Side-chain changes in a minibinder for a Chloroflexota four-helix bundle protein

Target sequence: MNMAKGDDIEARLVQFAVRIIKVCTALPKSPEGRHIRGQLVRSGTAPAPNYAEGRGAESTKDFIHKLKICLKELNEIRVWLLIVQESEMLPANL

Starting binder sequence: EEEEDEDEDEMIDEFIDEVYEKGDFSILSLSILLQIAKGNSDLREILKDVLEVYLAAFRFLRERSGGGGRRGRRLYIEIREIEYLLSELDD

Modelled complex:
């Protein structure tokens, strides 16, 4: 019953991209902040359309291929977020 | 005929190995995830979304493998680990 939560991966990736954009607007306007913003916008907005292009995938092979692309971008974002947190580029908001 | 099933099994194994090799969630400790999430709710929600995508992907792959065997057990372990991490991030 609770497995239905994974049926809407595309919607989760869109919401993910929206949250990334929100974080990007809060980054410093310094050269360092601008560089990280560019990386995060690219990596954060890429997974949703790549997954949507793969929705027609009818084999496990095609699905895994699209997942690998999405997860590569998600892993890159994880590293950028660690850098943002360790460098204290965002104000605390909790 | 059975070659297609073997190809899918190999792809699932390679996917799991890639996740381990790149040090994604199996290397990330709870303390590192909490460090990313601490003090900023937007970062915490982004991390939860990443984990939810991985969780959905592993559940789908486990269902296609029939849920049994060595690959099904590997996927089950990863699913349980992600579920645990999500429960910790909700606190």
């Amino acid at each position: 019953m609770n497995m239905a939560k994974g049926d809407d991966i595309e919607a989760r990736l869109v919401q993910f991209a929206v949250r990334i954009i929100k974080v990007c607007t809060a980054l410093p306007k310094s050269p360092e902040g601008r560089h990280i913003r560019g990386q995060l916008v690219r990596s954060g907005t890429a997974p949703a359309p790549n997954y949507a292009e793969g929705r027609g995938a009818e084999s496990t092979k095609d699905f895994i291929h699209k997942l690998k692309i999405c997860l590569k971008e998600l892993n890159e974002i994880r590293v950028w977020l660690l850098i943002v947190q360790e460098s204290e580029m965002l104000p605390a908001n909790l | 005929e059975e070659e297609e099933d073997e190809d899918e099994d190999e792809m699932i194994d390679e996917f799991i190995d890639e996740v381990y090799e790149k040090g994604d969630f199996s290397i990330l400790s709870l303390s590192i995830l909490l460090q990313i999430a601490k003090g900023n709710s937007d970062l915490r929600e982004i991390l939860k979304d990443v984990l939810e995508v991985y969780l959905a992907a592993f559940r789908f792959l486990r269902e296609r493998s029939g849920g049994g065997g060595r690959r099904g057990r590997r996927l089950y372990i990863e699913i349980r680990e992600i579920e645990y991490l999500l429960s910790e991030l909700d606190d």

The target is a four-helix bundle protein from Chloroflexota, or possibly one domain of it. Helix 3 of the 91-residue binder lies along a hydrophobic surface that includes target Leu13, Phe16, Leu71 and Leu74, bordered by Arg12, Arg19 and Lys22. Binder helix 1 meets the target around Ile64 and Lys68, and helix 2 near Leu82. All structures and binding outcomes here are predictions, with no affinity measurements behind them. Each variant changes the parent, the best design so far, and is compared with it.

(1) If leucine is put in place of Ile12, tyrosine in place of Asp24 and tyrosine in place of Leu61, the binder is predicted to bind far worse. In the parent, Asp24 forms a salt bridge with target Arg78, Leu61 rests against target Ile64, and Ile12 grazes the same residue. Losing the charge pair or crowding Ile64 could be responsible, but the variant cannot be placed reliably.

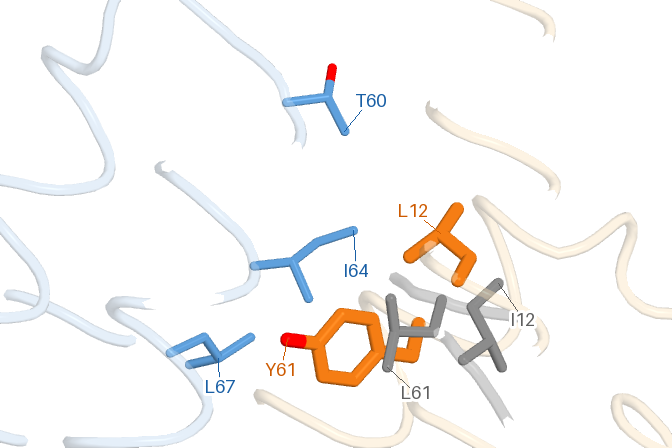
Tyrosine in place of Leu61 and leucine in place of Ile12 near target Thr60, Ile64 and Leu67, with old side chains gray, new ones orange and target residues blue. Throughout, dashed lines are the polar contacts of just the one model drawn; the text counts only contacts that most of the models share.

(2) Glutamate in place of Asp49 is expected to lower affinity sharply. Asp49 lies against target Phe16 and pairs with target Arg19. Glutamate keeps the charge and adds only a methylene group; with no dependable model of the complex, the size of the loss is unexplained.

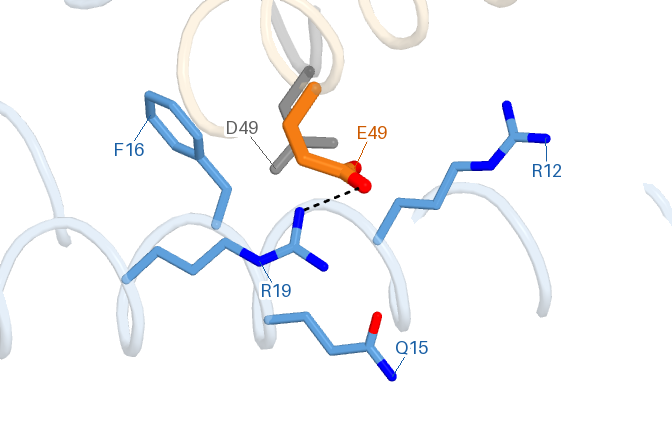
Glutamate in place of Asp49, with target Arg12, Phe16 and Arg19.

(3) The variant with lysine in place of Glu45, tyrosine in place of Glu52 and lysine in place of Ala56 looks like a step backward in predicted binding. The original residues contact target Arg19, Arg12 and Ile9, respectively. The new arrangement is uncertain, but removing acids and adding lysines beside arginines is plausibly unfavorable.

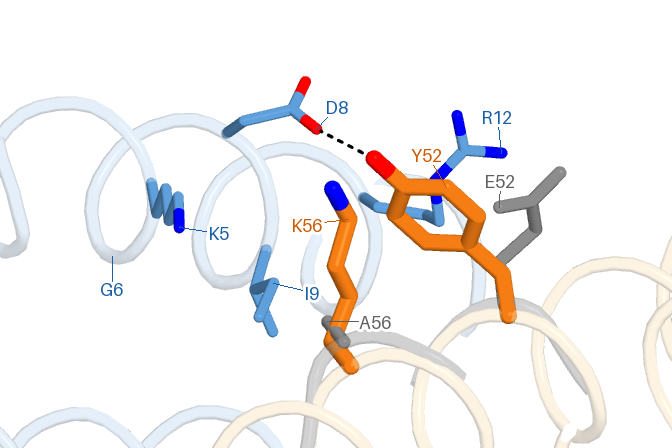
Lysine in place of Ala56 and tyrosine in place of Glu52, with target Lys5, Ile9 and Arg12.

(4) With phenylalanine in place of both Glu18 and Gly39, the binder plausibly binds worse in the model. Glu18 pairs with target Lys68, and Gly39 makes a backbone hydrogen bond with target Asn93. No trustworthy complex emerges, though a ring may fit poorly where the backbones approach so closely.

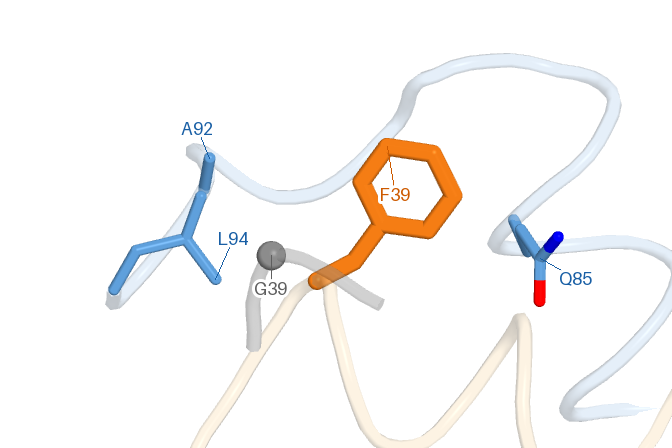
Phenylalanine in place of Gly39, with target Gln85, Ala92 and Leu94.

(5) For tyrosine in place of Phe15, arginine in place of Ile36 and glutamate in place of Asn40, predicted binding is much lower. Phe15 touches target Leu67, Lys68 and Leu71, Ile36 touches target Leu82, and Asn40 hydrogen-bonds to the backbone of target Pro91. Polar groups may suit the hydrophobic contacts badly, although the variant's position is unresolved.

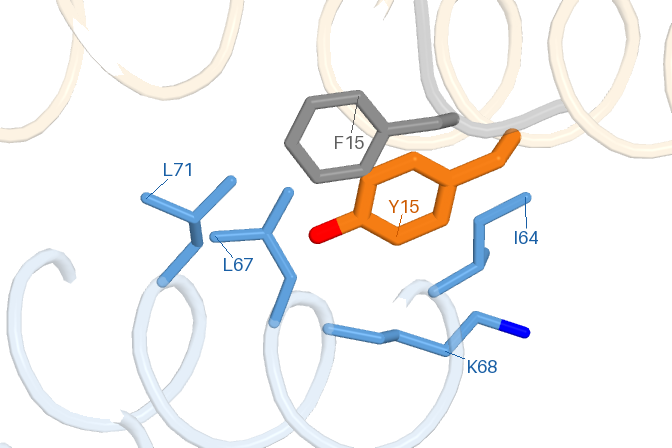
Tyrosine in place of Phe15, with target Leu67, Lys68 and Leu71.

(6) According to the model, glycine in place of Leu43 with glutamine in place of Arg59 probably impairs recognition severely. Leu43 nestles among target Val23, Leu81 and Leu90, while Arg59 touches target Met3. The binding mode becomes uncertain; glycine would be expected to leave a cavity and loosen the helix.

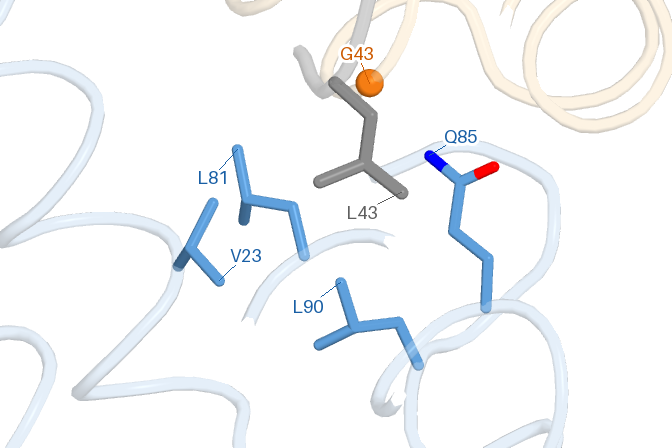
Glycine in place of Leu43, with target Val23, Leu81 and Leu90.

(7) If glutamate is put in place of Asp42, isoleucine in place of Val50 and phenylalanine in place of Val53, the binder is predicted to bind better. Val53 reaches target Leu13 and Leu74, whereas the ring also meets Ile9, Tyr51, Leu67, Cys70 and Leu71, apparently filling a hydrophobic pocket. Ile50 keeps target Phe16 and Leu74, and Glu42 adds a salt bridge with target Arg19 to the one with Lys22. Credit cannot be divided, and all three changes enter the parent.

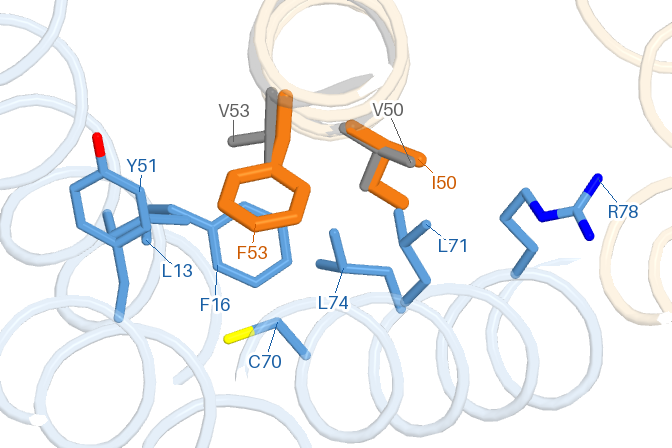
Phenylalanine in place of Val53 and isoleucine in place of Val50, with target Leu13, Phe16, Tyr51, Cys70, Leu71 and Leu74.

(8) Aspartate in place of Ile50, valine in place of Glu63 and tyrosine in place of Arg64 are together expected to lower affinity greatly. Ile50 sits against target Phe16 and Leu74, Arg64 hydrogen-bonds to target Thr60, and Glu63 is peripheral. Burying a carboxylate is a likely cost, though no reliable structure shows this.

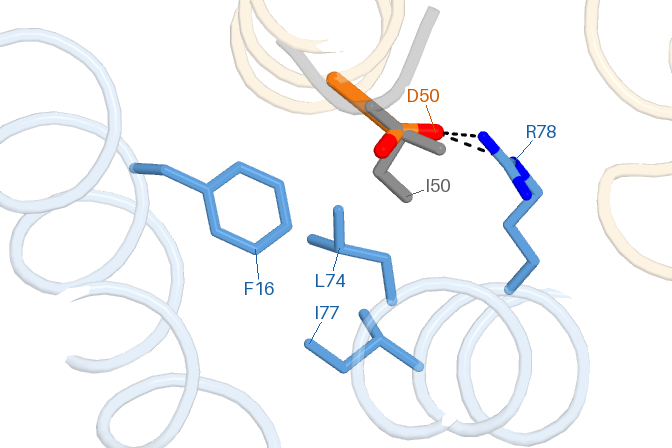
Aspartate in place of Ile50, with target Phe16, Leu74 and Arg78.

(9) The variant with phenylalanine in place of Asp7, valine in place of Ile50 and alanine in place of Arg59 looks like a setback in predicted binding. Phe7 touches target Lys61 but cannot keep the salt bridge, and Val50 retains target Phe16 while losing Leu74. These losses may outweigh any relief from removing the charge of Arg59 near target Lys5.

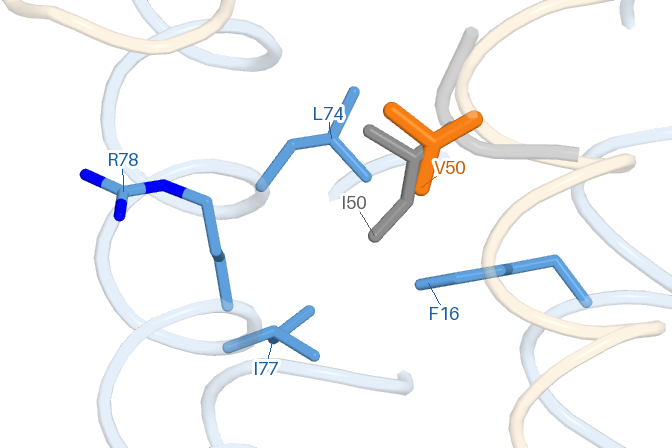
Valine in place of Ile50, with target Phe16, Leu74 and Ile77.

(10) With isoleucine in place of Glu8, the modelled binder plausibly binds better. Glu8 touches target Thr60; isoleucine keeps that contact and adds target Ile64, which binder Phe60 now also reaches. A nonpolar side chain appears to suit this patch, and the change is carried forward.

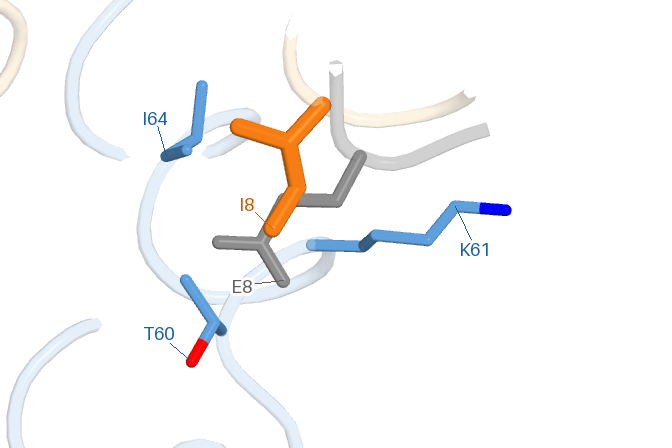
Isoleucine in place of Glu8, with target Thr60, Lys61 and Ile64.

(11) For valine in place of Ile8, tyrosine in place of Leu33 and lysine in place of Phe53, computed binding is far lower. Ile8 contacts target Thr60 and Ile64, and Leu33 only brushes target Arg78. The variant has no well-defined placement, but exchanging the ring of Phe53 for a charge in its hydrophobic pocket is the likeliest cause.

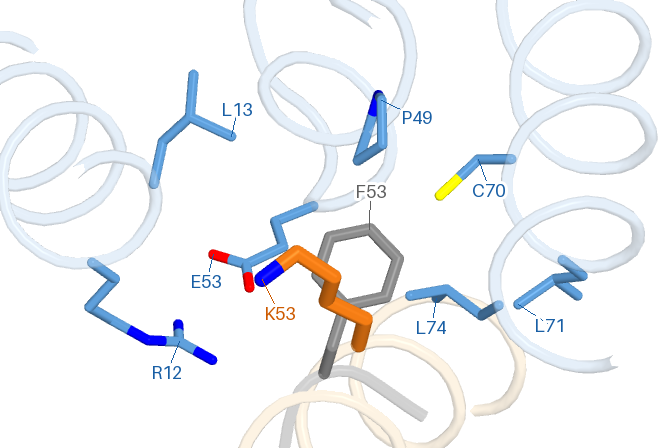
Lysine in place of Phe53, with target Leu13, Cys70, Leu71 and Leu74.

(12) In the model, leucine in place of Phe15 probably enhances recognition. Both side chains lie against target Lys68 and Leu71, so the contacts do not explain the gain. Leucine may simply fit more easily between the helices, and it joins the parent.

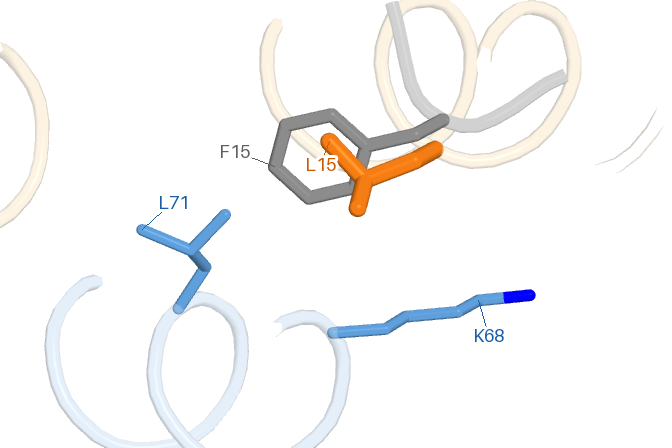
Leucine in place of Phe15, with target Lys68 and Leu71.

(13) If tryptophan is put in place of Ile36 and glutamate in place of Asp49, the binder is predicted to bind better. Position 36 exchanges target Leu82 for a broader surface formed by Val84, Gln85, Leu90 and Ala92. Glu49 keeps target Phe16 and the salt bridge with Arg12, but loses the one with Arg19. Because this glutamate alone fares badly in variant 2, tryptophan may supply the gain, although the parent has changed since then. Both are retained.

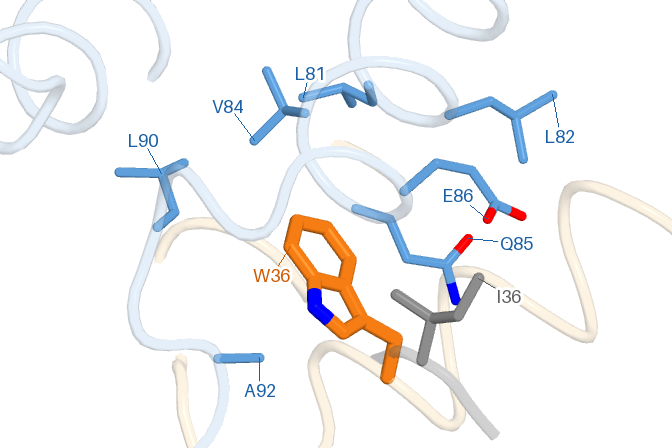
Tryptophan in place of Ile36, with target Leu82, Val84, Gln85, Leu90 and Ala92.

(14) Valine in place of Leu15, tryptophan in place of Phe25 and glutamate in place of Ala37 are together expected to lower affinity. Val15 keeps target Lys68 but loses Leu71, suggesting that it is too short. Positions 25 and 37 go from marginal contact to nothing stable, and hydrogen bonds from binder Asp24 and Ser29 to target Arg78 disappear.

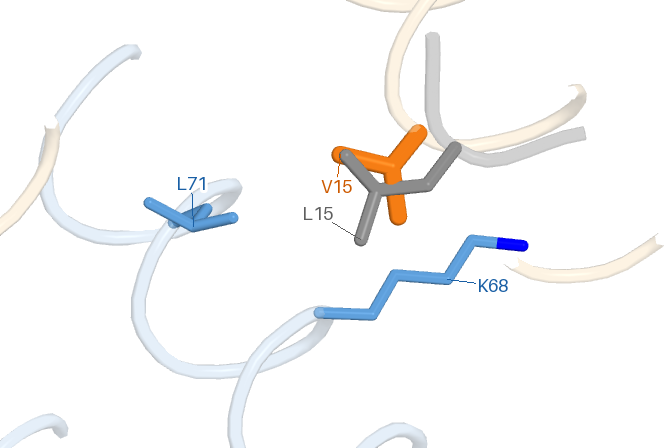
Valine in place of Leu15, with target Lys68 and Leu71.

(15) The variant with aspartate in place of Glu18 looks about even in predicted binding. The shorter acid gives up the salt bridge with target Lys68 and only skims it, so this pair seems to contribute little. The parent keeps Glu18.

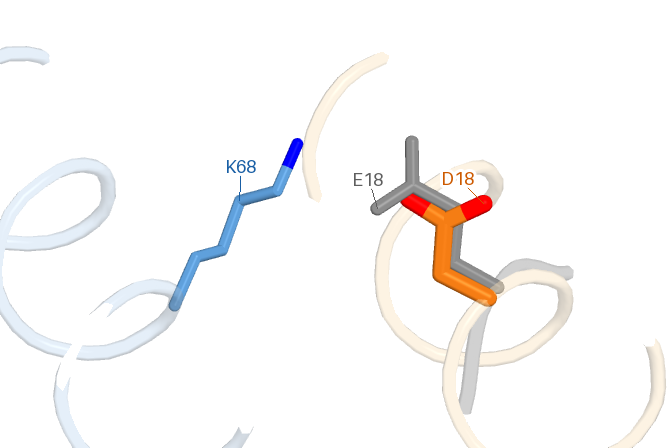
Aspartate in place of Glu18, with target Lys68.

(16) With isoleucine in place of Phe53 and arginine in place of Tyr54, the modelled binder plausibly binds much worse. Ile53 retains only target Leu13 and Leu74, losing Met3, Ile9, Tyr51, Cys70 and Leu71. Arg54 still touches target Leu71 but lacks the tyrosine's hydrogen bond to its backbone and its contact with Leu74. Either loss could matter, and hydrophobicity without bulk seems insufficient to fill the pocket.

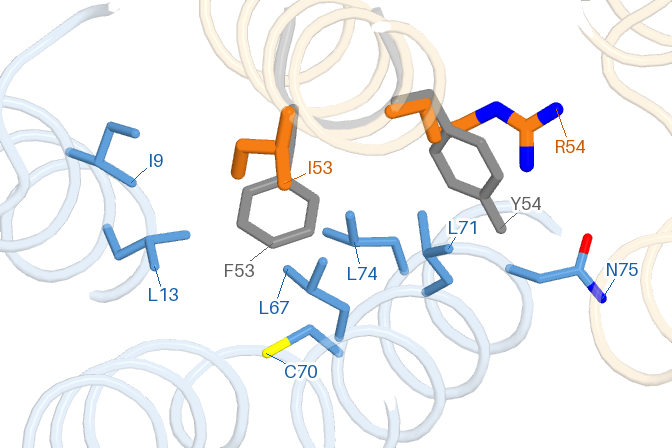
Isoleucine in place of Phe53 and arginine in place of Tyr54, with target Ile9, Leu13, Cys70, Leu71 and Leu74.

(17) For serine in place of Lys22, glycine in place of Asp24 and tyrosine in place of Leu30, predicted binding is higher. Tyr30 lies against target Arg78, as the leucine does, while Gly24 loses a backbone hydrogen bond to it. Ser22 grazes target Asn75 and Arg78, where the lysine has no lasting contact, and helix 1 gains contacts with target Lys61 and Lys68. Less positive charge near Arg78 may help, but the cause is unclear. All three changes pass into the parent.

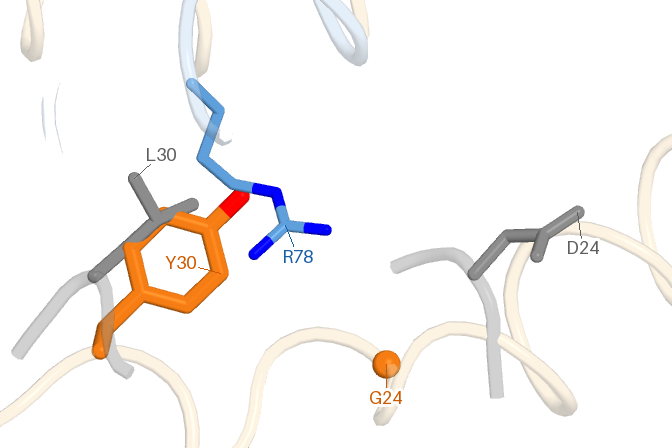
Glycine in place of Asp24 and tyrosine in place of Leu30 beside target Arg78, with the old binder laid onto the new pose.

(18) By the model's estimate, glutamate in place of Asp7, proline in place of Ile32 and valine in place of Glu88 probably leave recognition intact. Glu7 preserves the salt bridge with target Lys61. Pro32 keeps target Leu82 and trades packing against Gln85 for a backbone hydrogen bond, while position 88 stays outside the interface. The parent is unchanged.

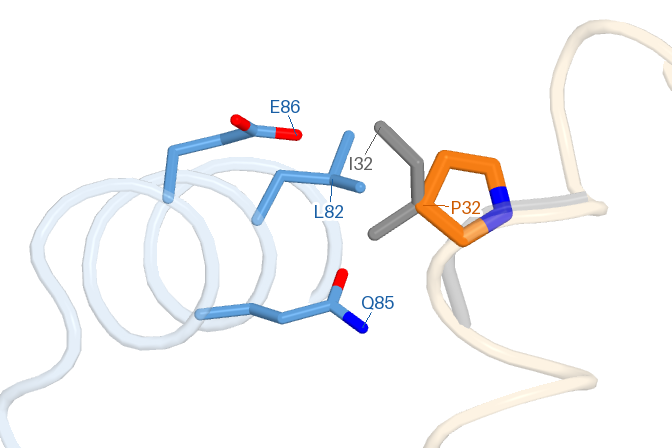
Proline in place of Ile32, with target Leu82, Gln85 and Glu86.

(19) If glutamine is put in place of Tyr54, the binder is predicted to bind worse. Glutamine still touches target Leu71 but loses the hydrogen bond to its backbone, as arginine does in variant 16. The rigid ring probably holds its hydroxyl where these flexible side chains do not readily place a donor.

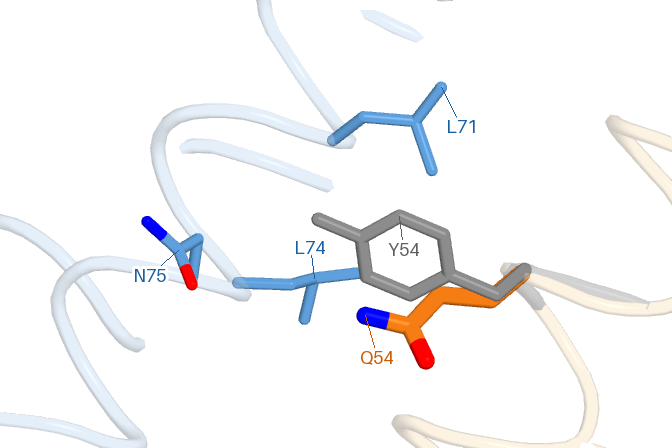
Glutamine in place of Tyr54, with target Leu71, Leu74 and Asn75.

The best design is variant 17, which also carries the changes of variants 7, 10, 12 and 13. Its interface is modelled with confidence, and it is predicted to bind far better than the starting binder.

Final binder sequence: EEEEDEDIDEMIDELIDEVYESGGFSILSYSILLQWAKGNSELREILKEILEFYLAAFRFLRERSGGGGRRGRRLYIEIREIEYLLSELDD

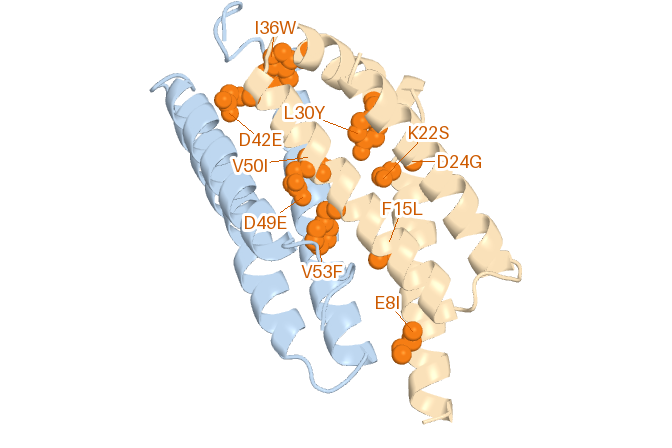
The whole final complex, with the target pale blue, the binder pale orange and side chains that differ from the start as orange spheres.

The predictions favor a hydrophobic center on binder helix 3: phenylalanine at 53 in the pocket around target Leu13, Tyr51 and Leu74, isoleucine at 50 against target Phe16, and tyrosine at 54 bonded to the backbone of target Leu71. Binder Leu43, Ile46 and Phe60 extend this surface. On helix 1, single changes support isoleucine at 8 and leucine at 15. Tryptophan at 36, covering target Val84 and Leu90, and tyrosine at 30, against target Arg78, belong to improved variants but are not tested alone.

At the rim, the favored design sets acids at 7, 14, 42, 49 and 52 against the target's lysines and arginines, while the salt bridge from 18 appears dispensable. The predictions, mostly from combined changes, argue against charge at 50 or 53, smaller side chains at 43, 50 or 53, valine at 15, flexible polar residues at 54, and lysines facing the target's arginines.